# Side-chain replacements in a minibinder against a STAS/SEC14 domain protein

The target, a STAS/SEC14 domain-containing protein from Clostridiaceae: MLIKDSKGKYELTVDMERCIVYEKNVGLWNNEDVLRLHNEYVTKIVPLIKGREWFKCSDLREYAVSDITEEITNHVTWCVENNLFGAIIIVKNQAVAVEMQMNLCVLYSGMIYSPIVFSNLEEAEKWFNSHWI

The starting design, a 93-residue minibinder: NEKKEKILELLKELLEKADEKKEEFKDDPEMVMKLTLFIEAVDVLSEDLKEEDYRDFRIFLKKAKKLLEQIADENEDDFSDVYDIFIELIENQ

The predicted pose of the binder on its target:
Amino acid sequence: MLIKDSKGKYELTVDMERCIVYEKNVGLWNNEDVLRLHNEYVTKIVPLIKGREWFKCSDLREYAVSDITEEITNHVTWCVENNLFGAIIIVKNQAVAVEMQMNLCVLYSGMIYSPIVFSNLEEAEKWFNSHWI
Amino acid sequence: NEKKEKILELLKELLEKADEKKEEFKDDPEMVMKLTLFIEAVDVLSEDLKEEDYRDFRIFLKKAKKLLEQIADENEDDFSDVYDIFIELIENQ
């Protein structure tokens, strides 16, 4: 399944065999972009997964540091409540990685969710093949 | 300019104080992780300022402030010096 954003800011693909959701994020985001993305997960992605544990792989190499803390926090919290097991982020610069780690640190009083960070999709696939089958 | 140099000096002081707190709390893995992340955020602020990326700087400053508030919330007195430097940073931007 391929889901494309009406405003061109994201693409979603689901690997049903491995239960991996691949997300690609593009450009400068605002909270409305996050709400639109979240609705795709609520109405289309998570219903397909039907209670299975799943992994999120987010390609952020074309994503710009953005002021989305409020809605990204709500989205990730909802994902965890709906069987998200873990996350990989793919970045080309440290600022985006630190932004996402800071967003997650604010979410979990007493427990810190930390995404696994890679610089390309090949590294992520090697990790999945070794650890997530 | 003079304002940019003042902010860079405050960022350096902030790093030094955060490193001191990281050593002080070295037996608290959760605090060490939060302080490490805060230090990385201050490094990003420094780089944004040097590259004159003021939009990213302002966004990241807001995010770093929220992280520092989380760090200090449980240990307010222990982090007053770090917090005071950060407030001076905000006032000089």

The site centred on a helical stretch of the target presenting Ala95, Val98, Glu99, Met102, Cys105 and Val106, with the Val65–Ser66–Asp67 loop alongside. The binder met it with its second and third helices. Every structure and outcome here was computed, and none was measured. Each step was made on the running best and compared with it.

## 1. E30R

E30R gave a large predicted loss. Glu30, on the binder's second helix, had only grazed the target's Gly110 and Ile112, yet with arginine the binder could not be placed reliably. The replacement reversed the charge and lengthened the side chain, but such light contacts did not explain the result.

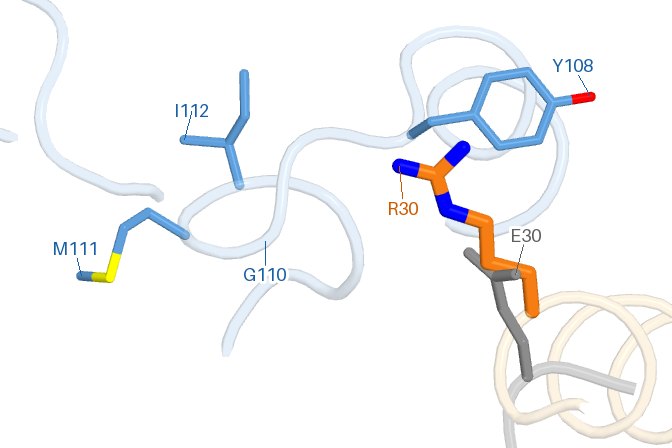
E30R beside the target's Gly110 and Ile112, with the old side chain in gray, the new one in orange and target residues in blue. The close-ups each come from a single predicted structure, whose polar contacts are dashed; the text follows the consensus of the predictions, so the two can differ.

## 2. I59V+F60R

Predicted binding was much weaker with I59V+F60R. On the binder's third helix, Ile59 had lain along the target's Val65–Asp67 loop, and Phe60 against Val65, Ala95, Val98, Glu99 and Met102. No convincing complex remained. Burying arginine among mostly nonpolar neighbours seemed the likelier cause, though the shorter valine could have contributed.

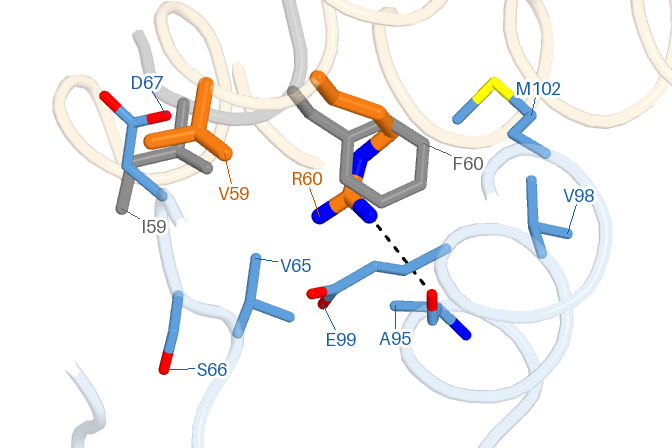
I59V+F60R with the target's Val65–Asp67 loop, Ala95, Val98, Glu99 and Met102.

## 3. L37V+K63I

L37V+K63I brought a predicted gain and became the running best. The binder's Val37 kept leucine's packing against the target's Gln101, Met102 and Cys105. Lys63 had hydrogen-bonded to the target's Thr69, Asn103 and Ser66 backbone and formed a salt bridge with Glu99, whereas Ile63 kept only the packing on Met102.

Elsewhere, the binder's Val44 reached Val98, Leu67 reached Val106, and Glu30 bonded to the Gly110 backbone. Lysine's polar contacts may barely have repaid the cost of shedding water, but neither replacement could be credited alone.

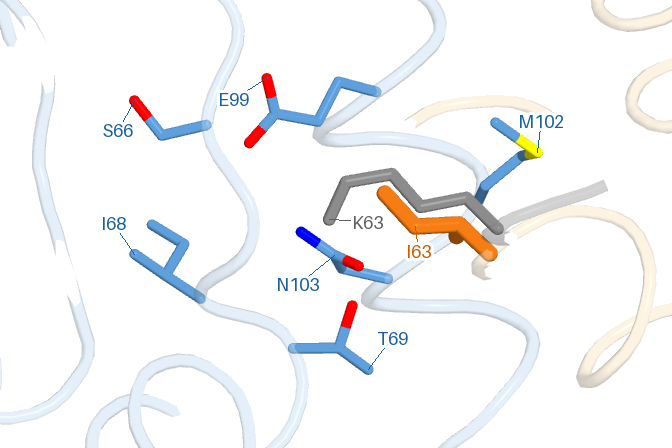
K63I among the target's Ser66, Thr69, Glu99, Met102 and Asn103.

## 4. F60N+Q70V

A large predicted loss followed F60N+Q70V, and no dependable pose emerged. Asparagine put a small polar group into the largely hydrophobic seat of the binder's Phe60. Valine removed the amide through which Gln70, further along the third helix, bonded to the backbone of the target's Cys105 and Val106. Either could have been responsible.

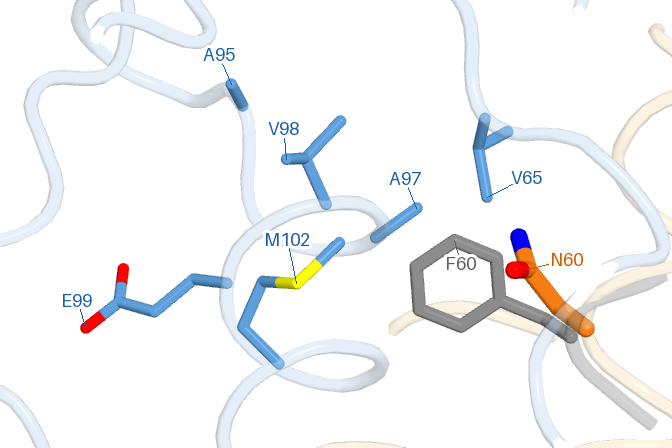
F60N facing the target's Val65, Ala95, Val98, Glu99 and Met102.

## 5. E40W

With E40W, predicted binding was far weaker. Glu40, on the binder's second helix, had rested against the target's Val98. Trp40 instead touched Thr69 and Leu104, with the binder docked differently. The indole was probably too bulky for the original arrangement.

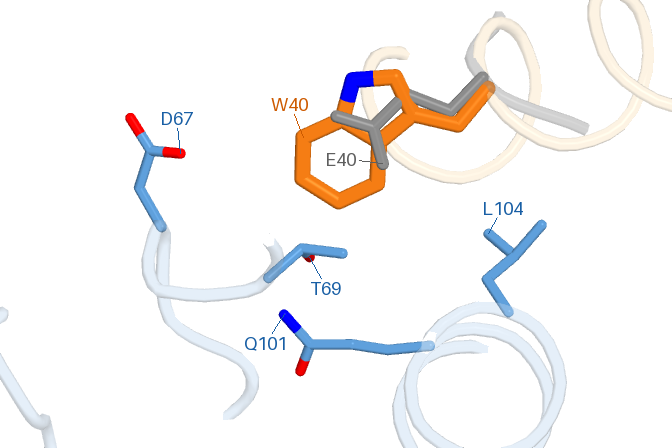
E40W with the target's Asp67, Thr69, Gln101 and Leu104, the old binder laid onto the new pose.

## 6. E40D

E40D left predicted binding about the same and was not kept. Aspartate still packed against the target's Val98, and the binder's Glu30 picked up Ile112. A shorter side chain with the same charge apparently served as well.

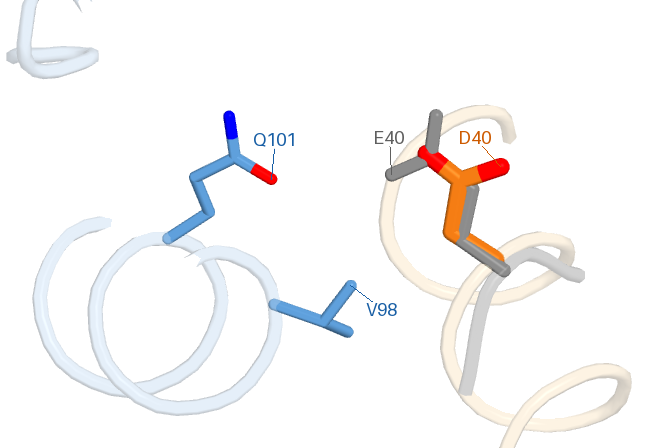
E40D next to the target's Val98 and Gln101.

## 7. A64V

A64V produced a large predicted loss. Ala64, on the binder's third helix, had just brushed the target's Met102, and valine left the binding mode unresolved. Its extra methyl groups may have crowded the methionine or the binder's own helices, so a light contact did not necessarily mean spare room.

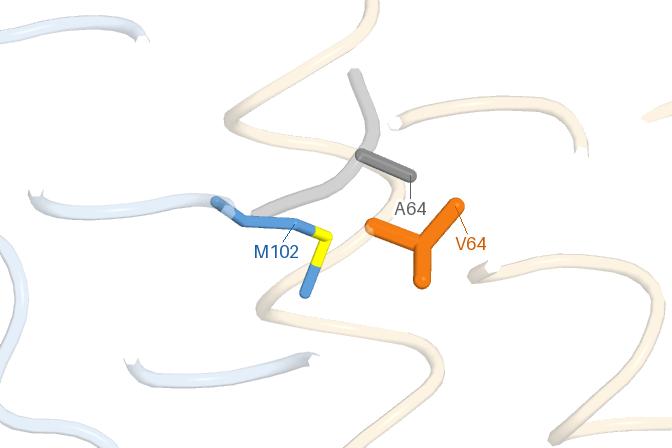
A64V opposite the target's Met102.

## 8. K34L+Q70R

K34L+Q70R made predicted binding much weaker, with no trustworthy placement of the binder. Its Lys34, on the second helix, had scarcely met the target's Cys105, while Gln70 had bonded to the Cys105 and Val106 backbone. Arginine may have been unable to reproduce that geometry, although leucine's share of the loss was unknown.

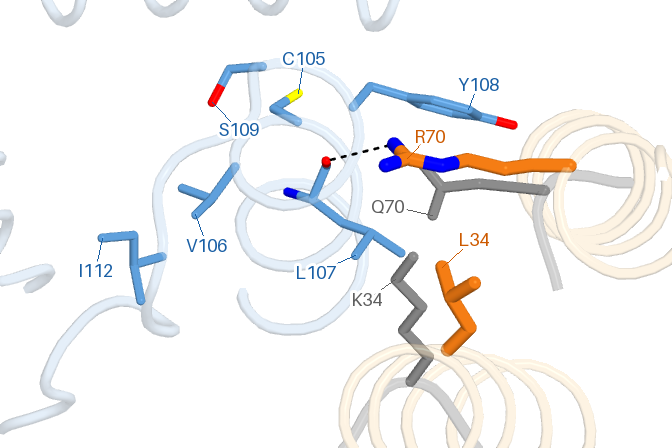
K34L+Q70R near the target's Cys105, Val106, Tyr108 and Ser109.

## 9. F60L

F60L gave a predicted gain and was carried forward. The binder's Leu60 kept the target's Val65, Ala95, Glu99 and Met102 but gave up Val98, and Ala64 now packed on Met102. The binder also lost Glu30's backbone bond to Gly110, Glu40's packing on Val98 and Lys62's packing on Asp67. Fit seemed to matter more than the number of contacts: leucine kept the seat hydrophobic while perhaps letting the helix settle more comfortably.

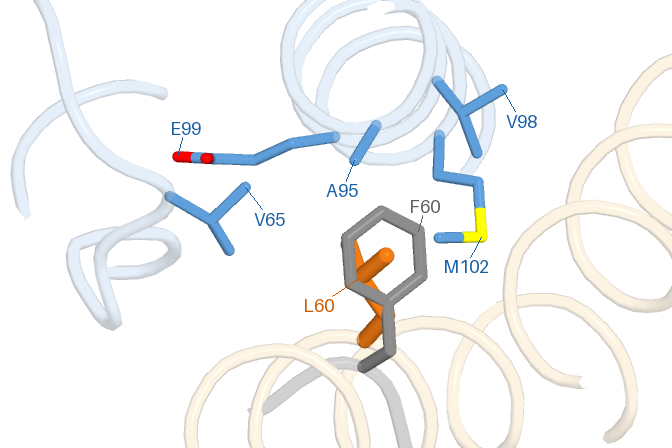
F60L among the target's Val65, Ala95, Val98, Glu99 and Met102.

## 10. L67E

The result of L67E was a large predicted loss. Leu67, on the binder's third helix, had covered the target's Met102 and Cys105, and glutamate kept only Met102. The binder shifted, its Leu60 leaving Val65 and Met102 and its Arg55 losing a hydrogen bond to the Val65 backbone. A carboxylate on this nonpolar patch probably unseated the helix.

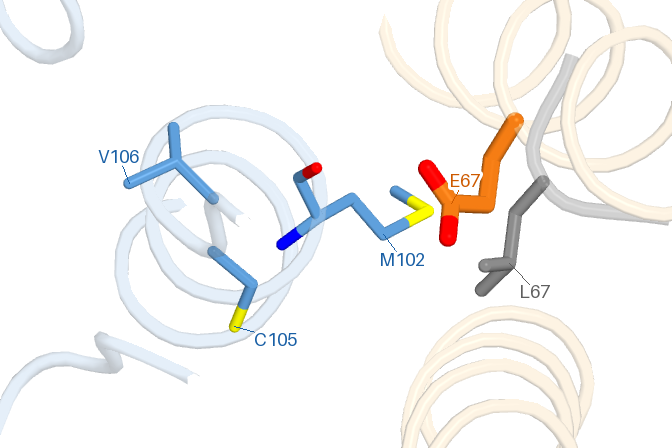
L67E against the target's Met102, Cys105 and Val106.

## 11. E40Y

Predicted binding became far weaker with E40Y. The binder's Glu40 now only skimmed the target's Val98 and Gln101, whereas tyrosine packed on both and hydrogen-bonded to Gln94. The binder's Asp56 and Leu60 also gained contacts. However, its Ala41 came off Met102, Val44 came off Ala95, and Arg55 lost its bond to Val65. Like tryptophan, the ring seemed to find partners at the expense of the surrounding fit.

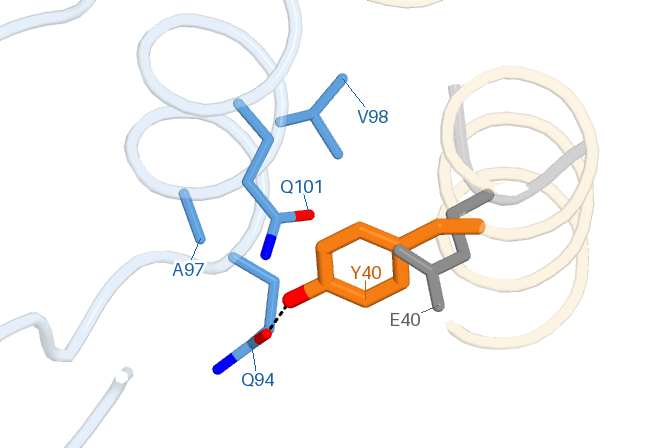
E40Y with the target's Gln94, Val98 and Gln101.

## 12. E30H

E30H made no clear predicted difference, and the running best stood. The binder's Glu30 had been at the fringe of the target's Ser109 and Gly110, while histidine packed on Ile112. The negative charge thus appeared dispensable, suggesting that arginine's length or positive charge had been the trouble in step 1.

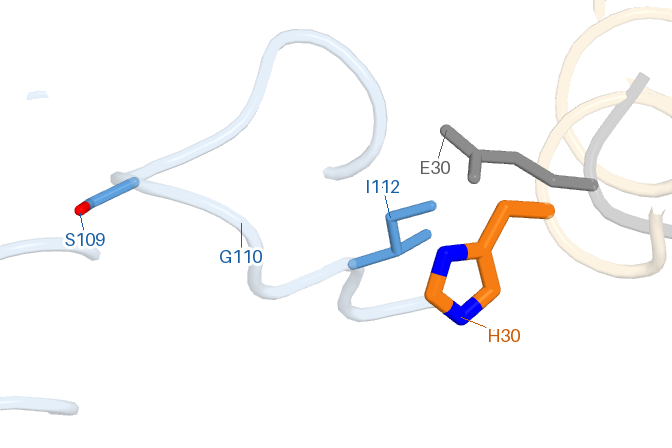
E30H beside the target's Ser109, Gly110 and Ile112.

## 13. I59A+K66P

I59A+K66P led to a large predicted loss. The binder's Ile59 had spanned the target's Val65–Asp67 loop, but alanine hardly reached Val65. Lys66 had lightly touched Thr69 and Val106, and proline made no lasting contact. Although the binder's Ile63 gained Glu99, Leu60 lost Met102 and Lys62 lost its salt bridge to Asp67. Reduced packing and a proline distorting the third helix were both plausible causes.

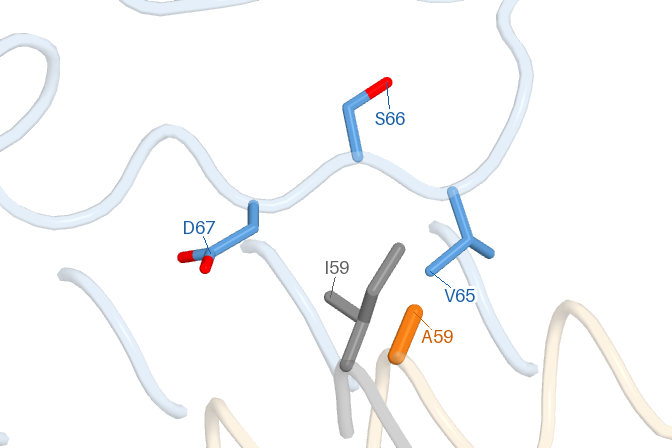
I59A alongside the target's Val65, Ser66 and Asp67.

## 14. K34R

Predicted binding was essentially unchanged by K34R, which was set aside. Where the binder's Lys34 had made only glancing contacts, arginine packed on the target's Cys105 and Ile112 and bonded to the Tyr108 backbone. The binder's Met33 also reached Ser114. These peripheral contacts may have been too exposed to add much.

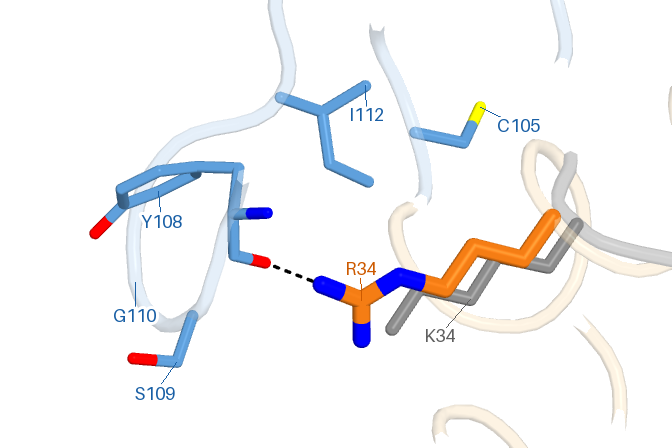
K34R with the target's Cys105, Tyr108 and Ile112.

## 15. I63T

I63T was about neutral in the prediction, so isoleucine stayed. Threonine preserved the packing on the target's Met102, while the binder's Lys62 regained packing on Asp67 and Leu60 lost Met102. Both side chains branch at the beta carbon, and that compact shape may have counted for more than hydrophobicity.

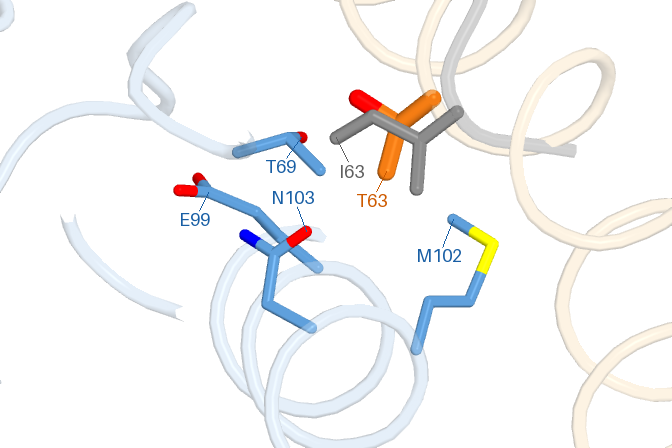
I63T near the target's Thr69, Glu99, Met102 and Asn103.

## 16. D48L

D48L yielded a predicted gain and became the running best. Asp48, on the binder's second helix, had made no persistent contact, whereas leucine packed on the target's Ala95. This probably extended the hydrophobic interface while removing a charge from its rim. Leucine also favors a helix more than aspartate does.

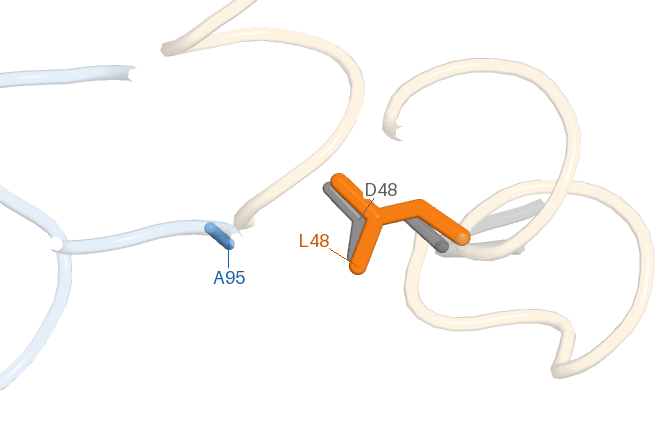
D48L facing the target's Ala95.

## 17. K34R+D53N

K34R+D53N produced no appreciable predicted change and was not adopted. The binder's Arg34 packed on the target's Ile112, where lysine had only brushed Cys105. Position 53, in a binder loop, had no stable target contact as either aspartate or asparagine. As in step 14, arginine's added contact brought no evident benefit.

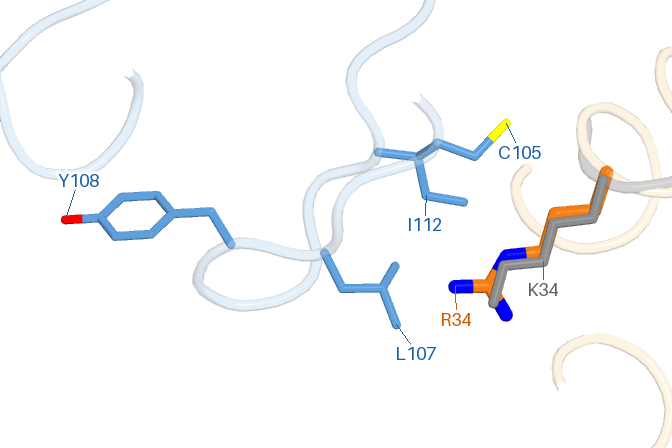
K34R near the target's Cys105, Tyr108 and Ile112.

## The best design

The best design carried L37V+D48L+F60L+K63I. Its predicted binding was much stronger than that of the starting design, and its interface was modelled with confidence.

Its sequence: NEKKEKILELLKELLEKADEKKEEFKDDPEMVMKLTVFIEAVDVLSELLKEEDYRDFRILLKIAKKLLEQIADENEDDFSDVYDIFIELIENQ

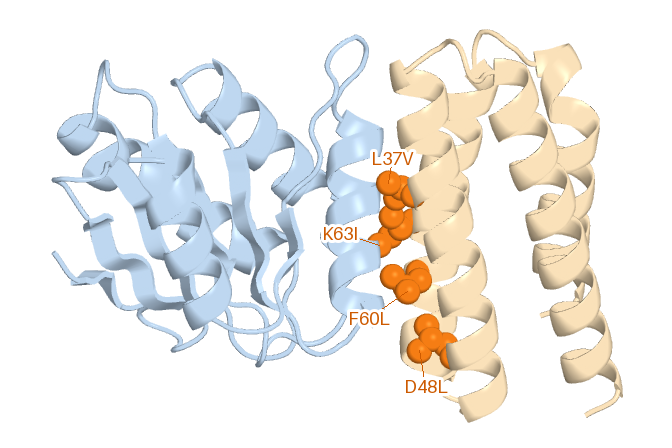
The final complex, with the target in pale blue, the binder in pale orange and the side chains that differ from the start as orange spheres.

## What this target wants

The predictions favored a close-fitting hydrophobic face of small and medium side chains. The binder's Val37, Ala41, Ile63, Ala64 and Leu67 surrounded the target's Met102, while Val44, Leu48 and Leu60 covered Ala95. Leucine was preferred to aspartate at binder position 48, to phenylalanine at 60 and to glutamate at 67. Position 64 favored alanine over valine, and 63 accepted isoleucine or threonine.

At the edges, the binder's Ile59 lay on the target's Val65–Asp67 loop, Arg55 bonded to the Val65 backbone, Lys62 paired with Asp67, and Gln70 bonded to the Val106 backbone. The models supported keeping these, although Arg55 and Lys62 were never replaced, and Ile59 and Gln70 changed only alongside other residues.

The predictions argued against large aromatic rings at binder position 40 and arginine at 30 and, less certainly because the replacements were paired, against polar residues at 60 and proline at 66. Extra peripheral contacts from His30 or Arg34 gave no predicted gain, whereas extending the nonpolar surface onto the target's Ala95 did.